The binder covers a surface of the metal-sulfur cluster assembly factor from Betaproteobacteria that is formed mainly by loops, with some helical residues, and that mixes aromatic, proline, small polar and charged side chains. The binder itself is a helical minibinder of 73 residues. All structures and outcomes described here are computed predictions, not measurements.

Target sequence: MENEKAAALIERVRDALRGVVDPEAGINIVELGLVYRIELQAQAVEIDLTMTSPTCPMGEMIEDEARQAVAAVLPDGFAADLHIVWSPPWGPERMSEKARKHFGWDGD

Starting binder sequence: SARERLNLVFFRRAIERLEENLGQGDPELLRAALEHGLEMAGYARDASSPEARRARRRLRRVRREVERALRAQ

Folding the sequences together gives this model.
Amino acid sequence: MENEKAAALIERVRDALRGVVDPEAGINIVELGLVYRIELQAQAVEIDLTMTSPTCPMGEMIEDEARQAVAAVLPDGFAADLHIVWSPPWGPERMSEKARKHFGWDGD
Amino acid sequence: SARERLNLVFFRRAIERLEENLGQGDPELLRAALEHGLEMAGYARDASSPEARRARRRLRRVRREVERALRAQ
């Protein structure tokens, strides 16, 4: 019962993150495979994000947008704990199948 | 093409990550970053733009540094 509510919140958070787009690639961060973890705690959602590049201005912009998007869907009293992580390193295998087709990485 | 441009974007980003990991000195991260950079170079191998040529030169340079660092262990 509580697990069903937790799963629904996690999916709402994931859907909110689909609104955050890498402006150079034109693909959202969920499809790019940048969302490594979404975990519900007592009154917080912990999120591990990675980046495809260590460039400071773009990473900060994506992080800020992700934090705002998640905050907008959280219930009252929940915090968004968002962390930028670099391990394991991102690779193209983490992208969704749809995104990989866009780059021609599906064996065309 | 749009595909070629996007592959070049991710090739450049892979090189930046490799350069960042070189400064940190963790051999497992360096090996993973090098493998990633070589994979992205493969996807971009048909690109002939000045940006692609610069990226390949940059990769060759940083690869030598990474391989030297890994041998020093």

Each step tests a substitution against the baseline, the best design up to that point. The first is His36Tyr, in binder helix 2, and its predicted effect is to leave binding as it was. The binder cannot be placed reliably on the target with either ring, so there are no contacts to interpret. His36 is retained.

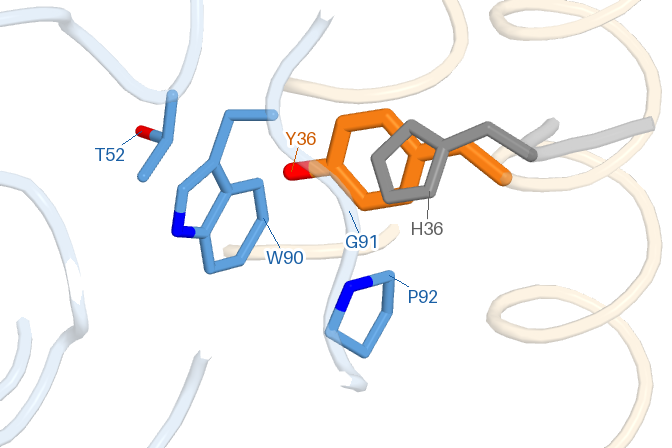
His36Tyr is shown with the old side chain in gray, the new one in orange, and target Thr52, Trp90, Gly91 and Pro92 in blue. Dashes in these pictures mark polar contacts in a single prediction; only those that persist from model to model count as bonds in the text.

The Phe10Leu variant, altered in helix 1, looks like a worse binder than the baseline in the prediction. Leucine keeps the position hydrophobic but offers less surface than the ring. Neither design has a dependable binding mode, so the cause is unresolved, and Phe10 stays.

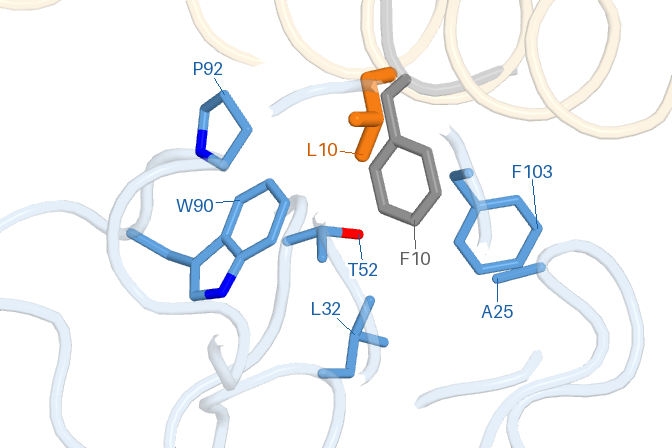
Phe10Leu is shown among target Ala25, Leu32, Thr52, Trp90, Pro92 and Phe103.

The computed binding call for Met40Gln, in helix 2, is a loss. A polar amide replaces a hydrophobic thioether of similar length, but the docking is too uncertain to tie the result to a contact. Met40 is kept.

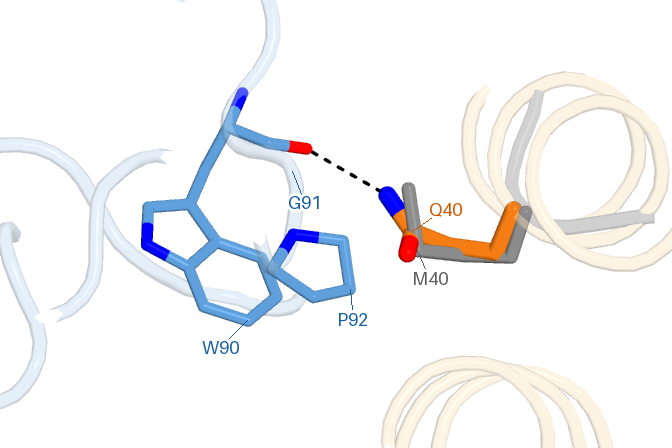
Met40Gln is shown near target Trp90, Gly91 and Pro92, with the old binder laid onto the new pose.

Once Leu6Trp is made in helix 1, the binder is expected to grip the target more loosely than the baseline does. The indole is much bulkier than leucine, though without a trustworthy placement it is unclear whether size is responsible. Leu6 remains.

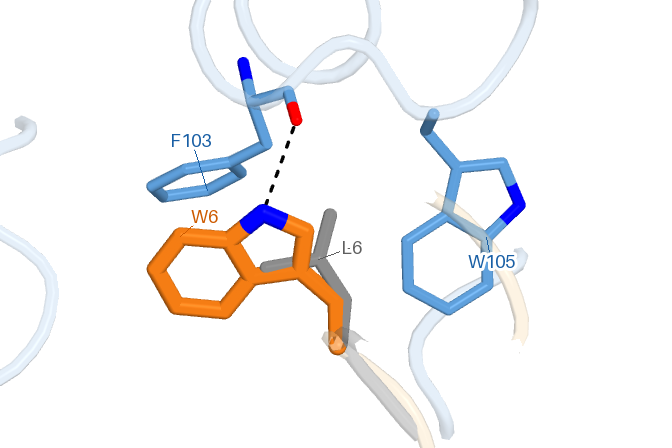
Leu6Trp is shown near target Phe103 and Trp105, with the old binder superimposed on the new pose.

What Glu20Phe does in the model is boost binding greatly. The binder now adopts a well-defined position, in which the new ring on helix 1 rests against target Pro54. Proline offers a nonpolar face that plausibly suits an aromatic ring much better than a carboxylate. This variant becomes the baseline.

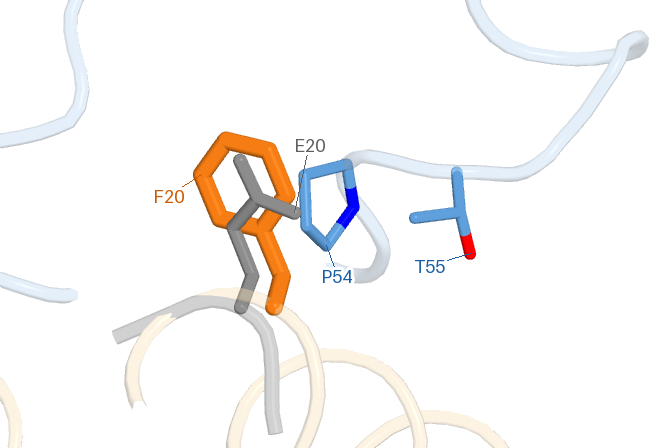
Glu20Phe is shown beside target Pro54 and Thr55.

The Arg3His variant is predicted to be a far worse binder than the baseline. Arg3, near the start of helix 1, lies against target Phe103 and Gly104, and with histidine the binding mode becomes uncertain. The shorter, mostly neutral side chain may be unable to span the same distance. Arg3 is retained.

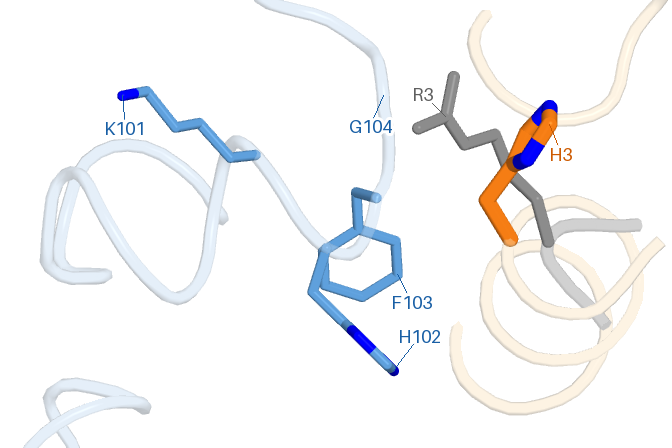
Arg3His is shown with target Lys101, His102, Phe103 and Gly104.

For Leu38Glu, in helix 2, the predicted result is a loss of binding. Neither residue touches the target consistently, so contacts do not explain it. A charge here might disturb the binder's own hydrophobic packing. Leu38 stays.

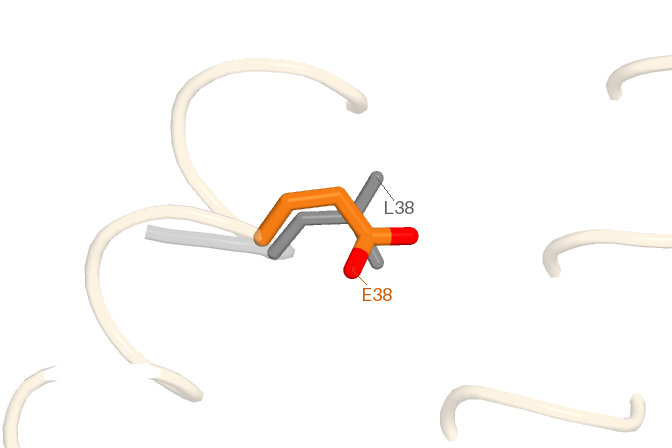
Leu38Glu is shown with no target residue close enough to be drawn.

With Asn7Lys in helix 1, the binder is expected to hold the target more loosely. Asn7 both touches and hydrogen-bonds to target Trp105, whereas lysine touches it without the bond, suggesting that the short amide is the better partner. Binder Phe10 also loses contact with target Ala25, as does binder Glu39 with target Pro92. Asn7 is kept.

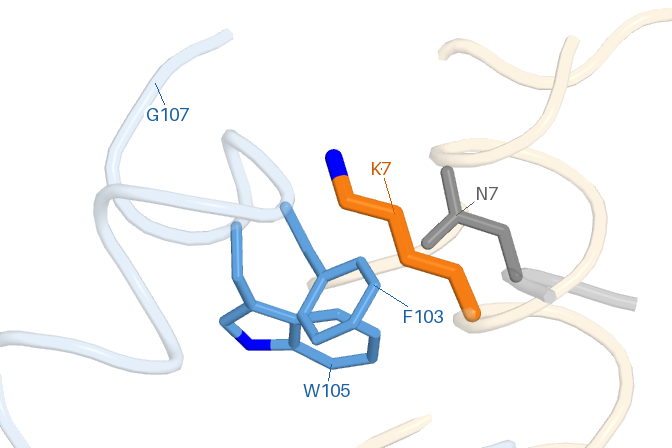
Asn7Lys is shown with target Phe103, Trp105 and Gly107.

The effect of Arg12Lys is to reduce predicted binding sharply. Arg12, in helix 1, forms a salt bridge with target Glu24, and the lysine variant cannot be docked with confidence. Because the charge is conserved, the reach or hydrogen-bonding geometry of the guanidinium group probably matters. Arg12 remains.

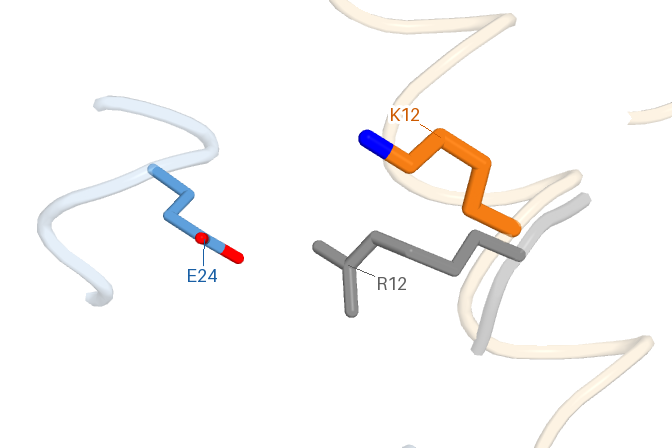
Arg12Lys is shown beside target Glu24.

The Glu16Gln variant looks, as modelled, like a much poorer binder than the baseline. Glu16, in helix 1, hydrogen-bonds to target Ser53, while glutamine leaves the complex poorly defined. A carboxylate may accept the bond more strongly than a neutral amide of the same size. Glu16 is retained.

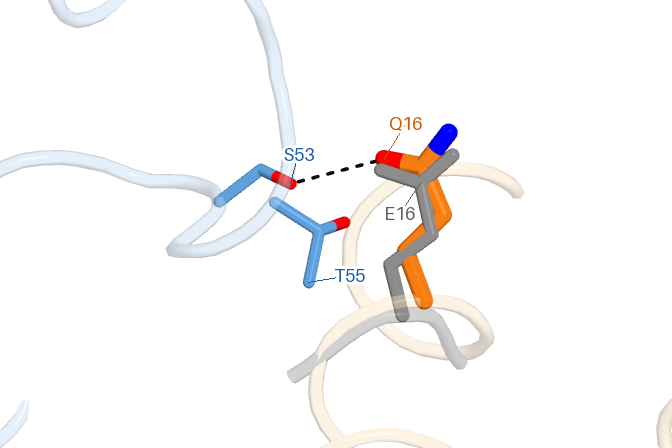
Glu16Gln is shown with target Ser53 and Thr55.

The computed call for Phe10Tyr is a large loss of binding. Phe10 sits among target Ala25, Thr52, Trp90, Phe103 and Trp105, and no reliable arrangement emerges with tyrosine. The added hydroxyl may be crowded, or buried without a partner, in this mostly nonpolar pocket. Phe10 stays.

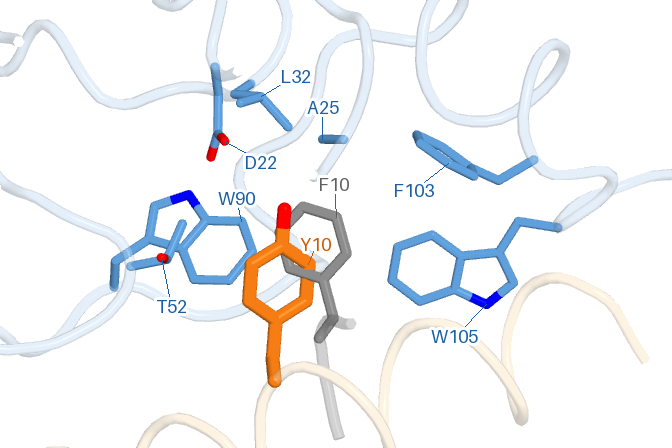
Phe10Tyr is shown among target Asp22, Ala25, Leu32, Thr52, Trp90, Phe103 and Trp105.

Once Phe20Tyr is made, the binder is predicted to grip the target about as tightly as the baseline does. Both rings lie against target Pro54, so the aromatic face seems to be what counts here, with the hydroxyl making little difference. The baseline keeps Phe20.

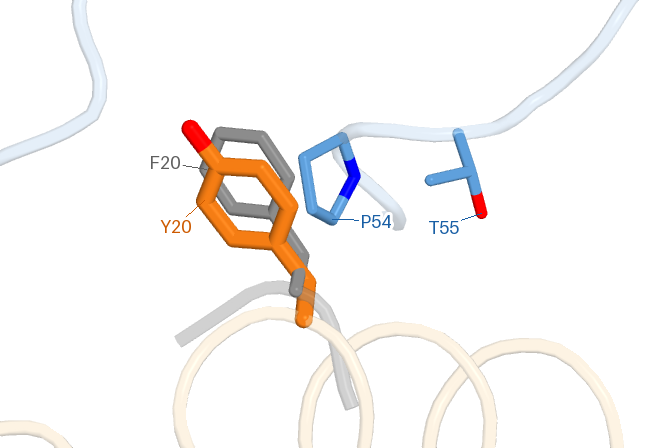
Phe20Tyr is shown beside target Pro54 and Thr55.

What Leu29Asp does, in helix 2, is improve predicted binding. Aspartate preserves the contact with target Pro89 and adds a hydrogen bond to target Ser87, which a leucine side chain cannot form. Elsewhere, binder Arg17 gains contact with target Thr52 and Trp90 and bonds to the Thr52 backbone, while binder His36 and Glu39 cease to pack against target Trp90 and Pro92, respectively. The new interactions appear to outweigh these losses, and Asp29 is carried forward.

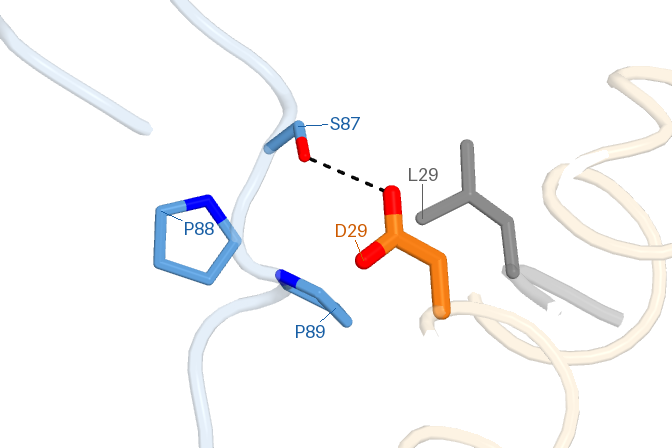
Leu29Asp is shown with target Ser87, Pro88 and Pro89.

The His36Tyr variant, now built on this baseline, looks like a far worse binder in the prediction. His36 hydrogen-bonds to the backbone of target Trp90 and lies against Gly91 and Pro92; tyrosine touches Trp90 and Pro92 but lacks the bond. Binder Arg17 and Phe20 also lose their packing against target Thr52 and Trp86, and binder Asp29 its bond to target Ser87. The larger ring may shift the interface, a cost perhaps hidden earlier, when the binder had no settled position. His36 is kept.

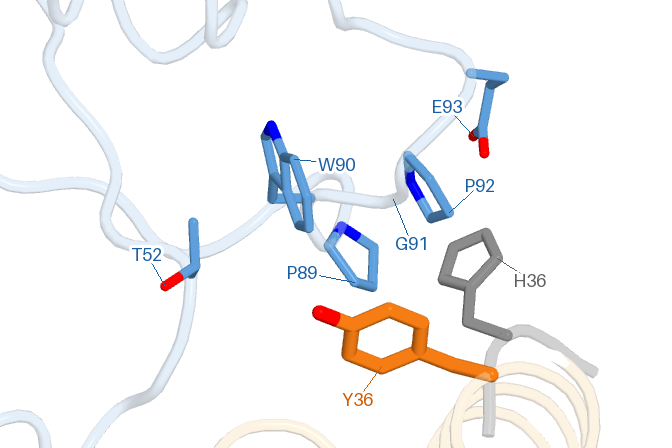
His36Tyr is shown with target Thr52 and the stretch from Pro89 to Glu93.

The modelled binding call for Asn21Tyr, in helix 1, is a gain. Asparagine only grazes target Pro89, whereas tyrosine packs against both Trp86 and Pro89 and hydrogen-bonds to the Trp86 backbone. The longer aromatic side chain probably fills a gap beside this target loop. Binder Asn7 also gains packing against target Trp105, although binder Arg17 loses a bond to the target Trp90 backbone. Tyr21 joins the baseline.

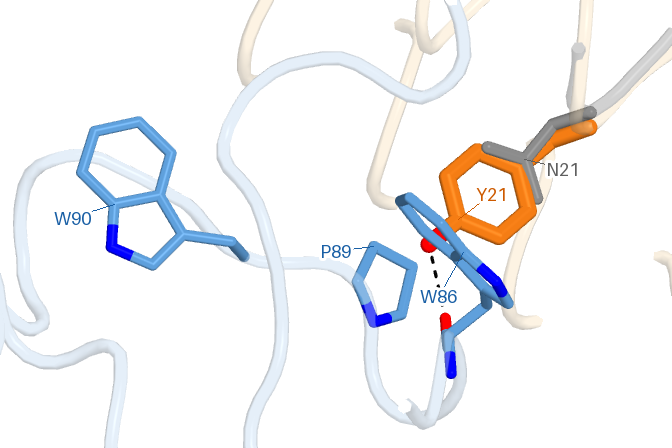
Asn21Tyr is shown with target Trp86, Pro89 and Trp90.

With Tyr43Arg in helix 2, the binder is expected to grip the target more tightly. Both residues lie against target Trp105, and arginine also approaches the like charge of target Arg100, so the local contacts do not explain the gain. It may arise in helix 1, where Leu6 now touches target His102, and Asn7 meets target Phe103 and bonds to its backbone, even as Phe10 loses contact with target Trp105. Arg43 is adopted.

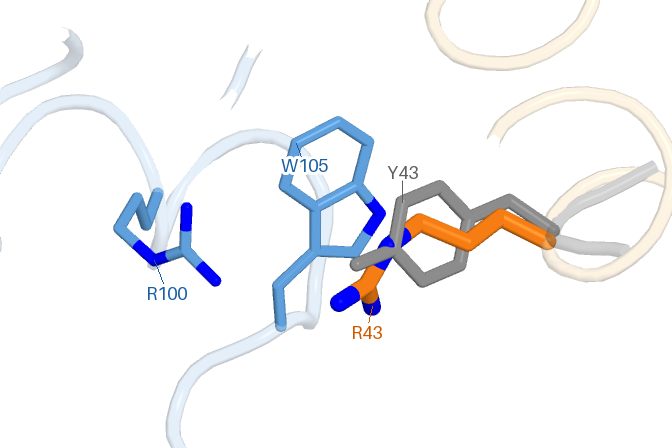
Tyr43Arg is shown with target Arg100 and Trp105.

The effect of Arg13Lys, in helix 1, is to leave predicted binding essentially as it was. Lysine keeps the salt bridge to target Glu24, the hydrogen bond to Thr52 and the contact with Ser53, but gives up the salt bridge to Asp22. Other contacts shift both ways: binder Arg3 bonds to the target His102 backbone, for example, while binder Leu6 loses touch with that residue. The changes appear to balance, and Arg13 stays.

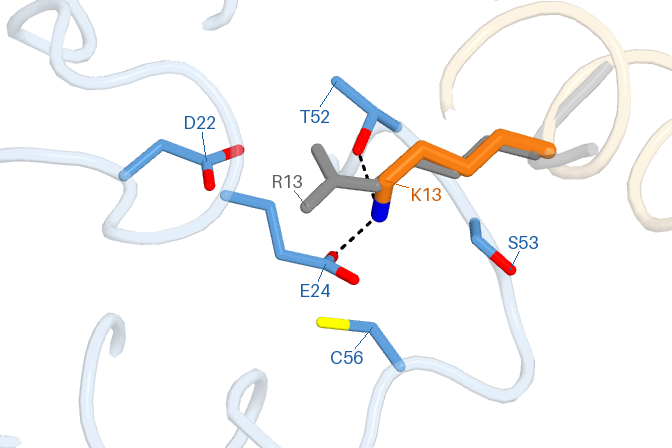
Arg13Lys is shown with target Asp22, Glu24, Thr52, Ser53 and Cys56.

The best design overall is Glu20Phe/Asn21Tyr/Leu29Asp/Tyr43Arg. It has a confidently modelled interface and is predicted to bind far better than the starting design.

Final binder sequence: SARERLNLVFFRRAIERLEFYLGQGDPEDLRAALEHGLEMAGRARDASSPEARRARRRLRRVRREVERALRAQ

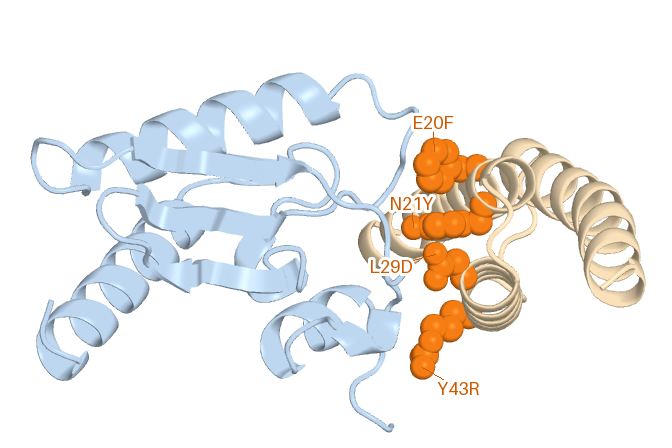
The final complex is shown with the target in pale blue, the binder in pale orange, and the side chains that differ from the start as orange spheres.

The predictions favor a binder whose helix 1 carries most of the interface. Its aromatic contacts call for phenylalanine or tyrosine at position 20 against target Pro54, tyrosine at 21 against target Trp86 and Pro89, and phenylalanine at 10 in the pocket lined by target Ala25, Trp90 and Phe103. Among its polar residues, the preferred ones are Arg3 by target Phe103, Asn7 bonded to target Trp105, Arg12 paired with target Glu24, and Glu16 bonded to target Ser53. Either arginine or lysine serves at 13. On helix 2, the predictions favor aspartate at 29 for target Ser87, histidine at 36 for the target Trp90 backbone, and arginine at 43, whose benefit may be indirect.

They disfavor tryptophan at binder position 6, leucine at 10, and the polar replacements Leu38Glu and Met40Gln. They also warn against trusting chemical similarity at established contacts, since Arg3His, Phe10Tyr, Arg12Lys, Glu16Gln and His36Tyr each bring a large predicted loss once the binder has a defined place on this target.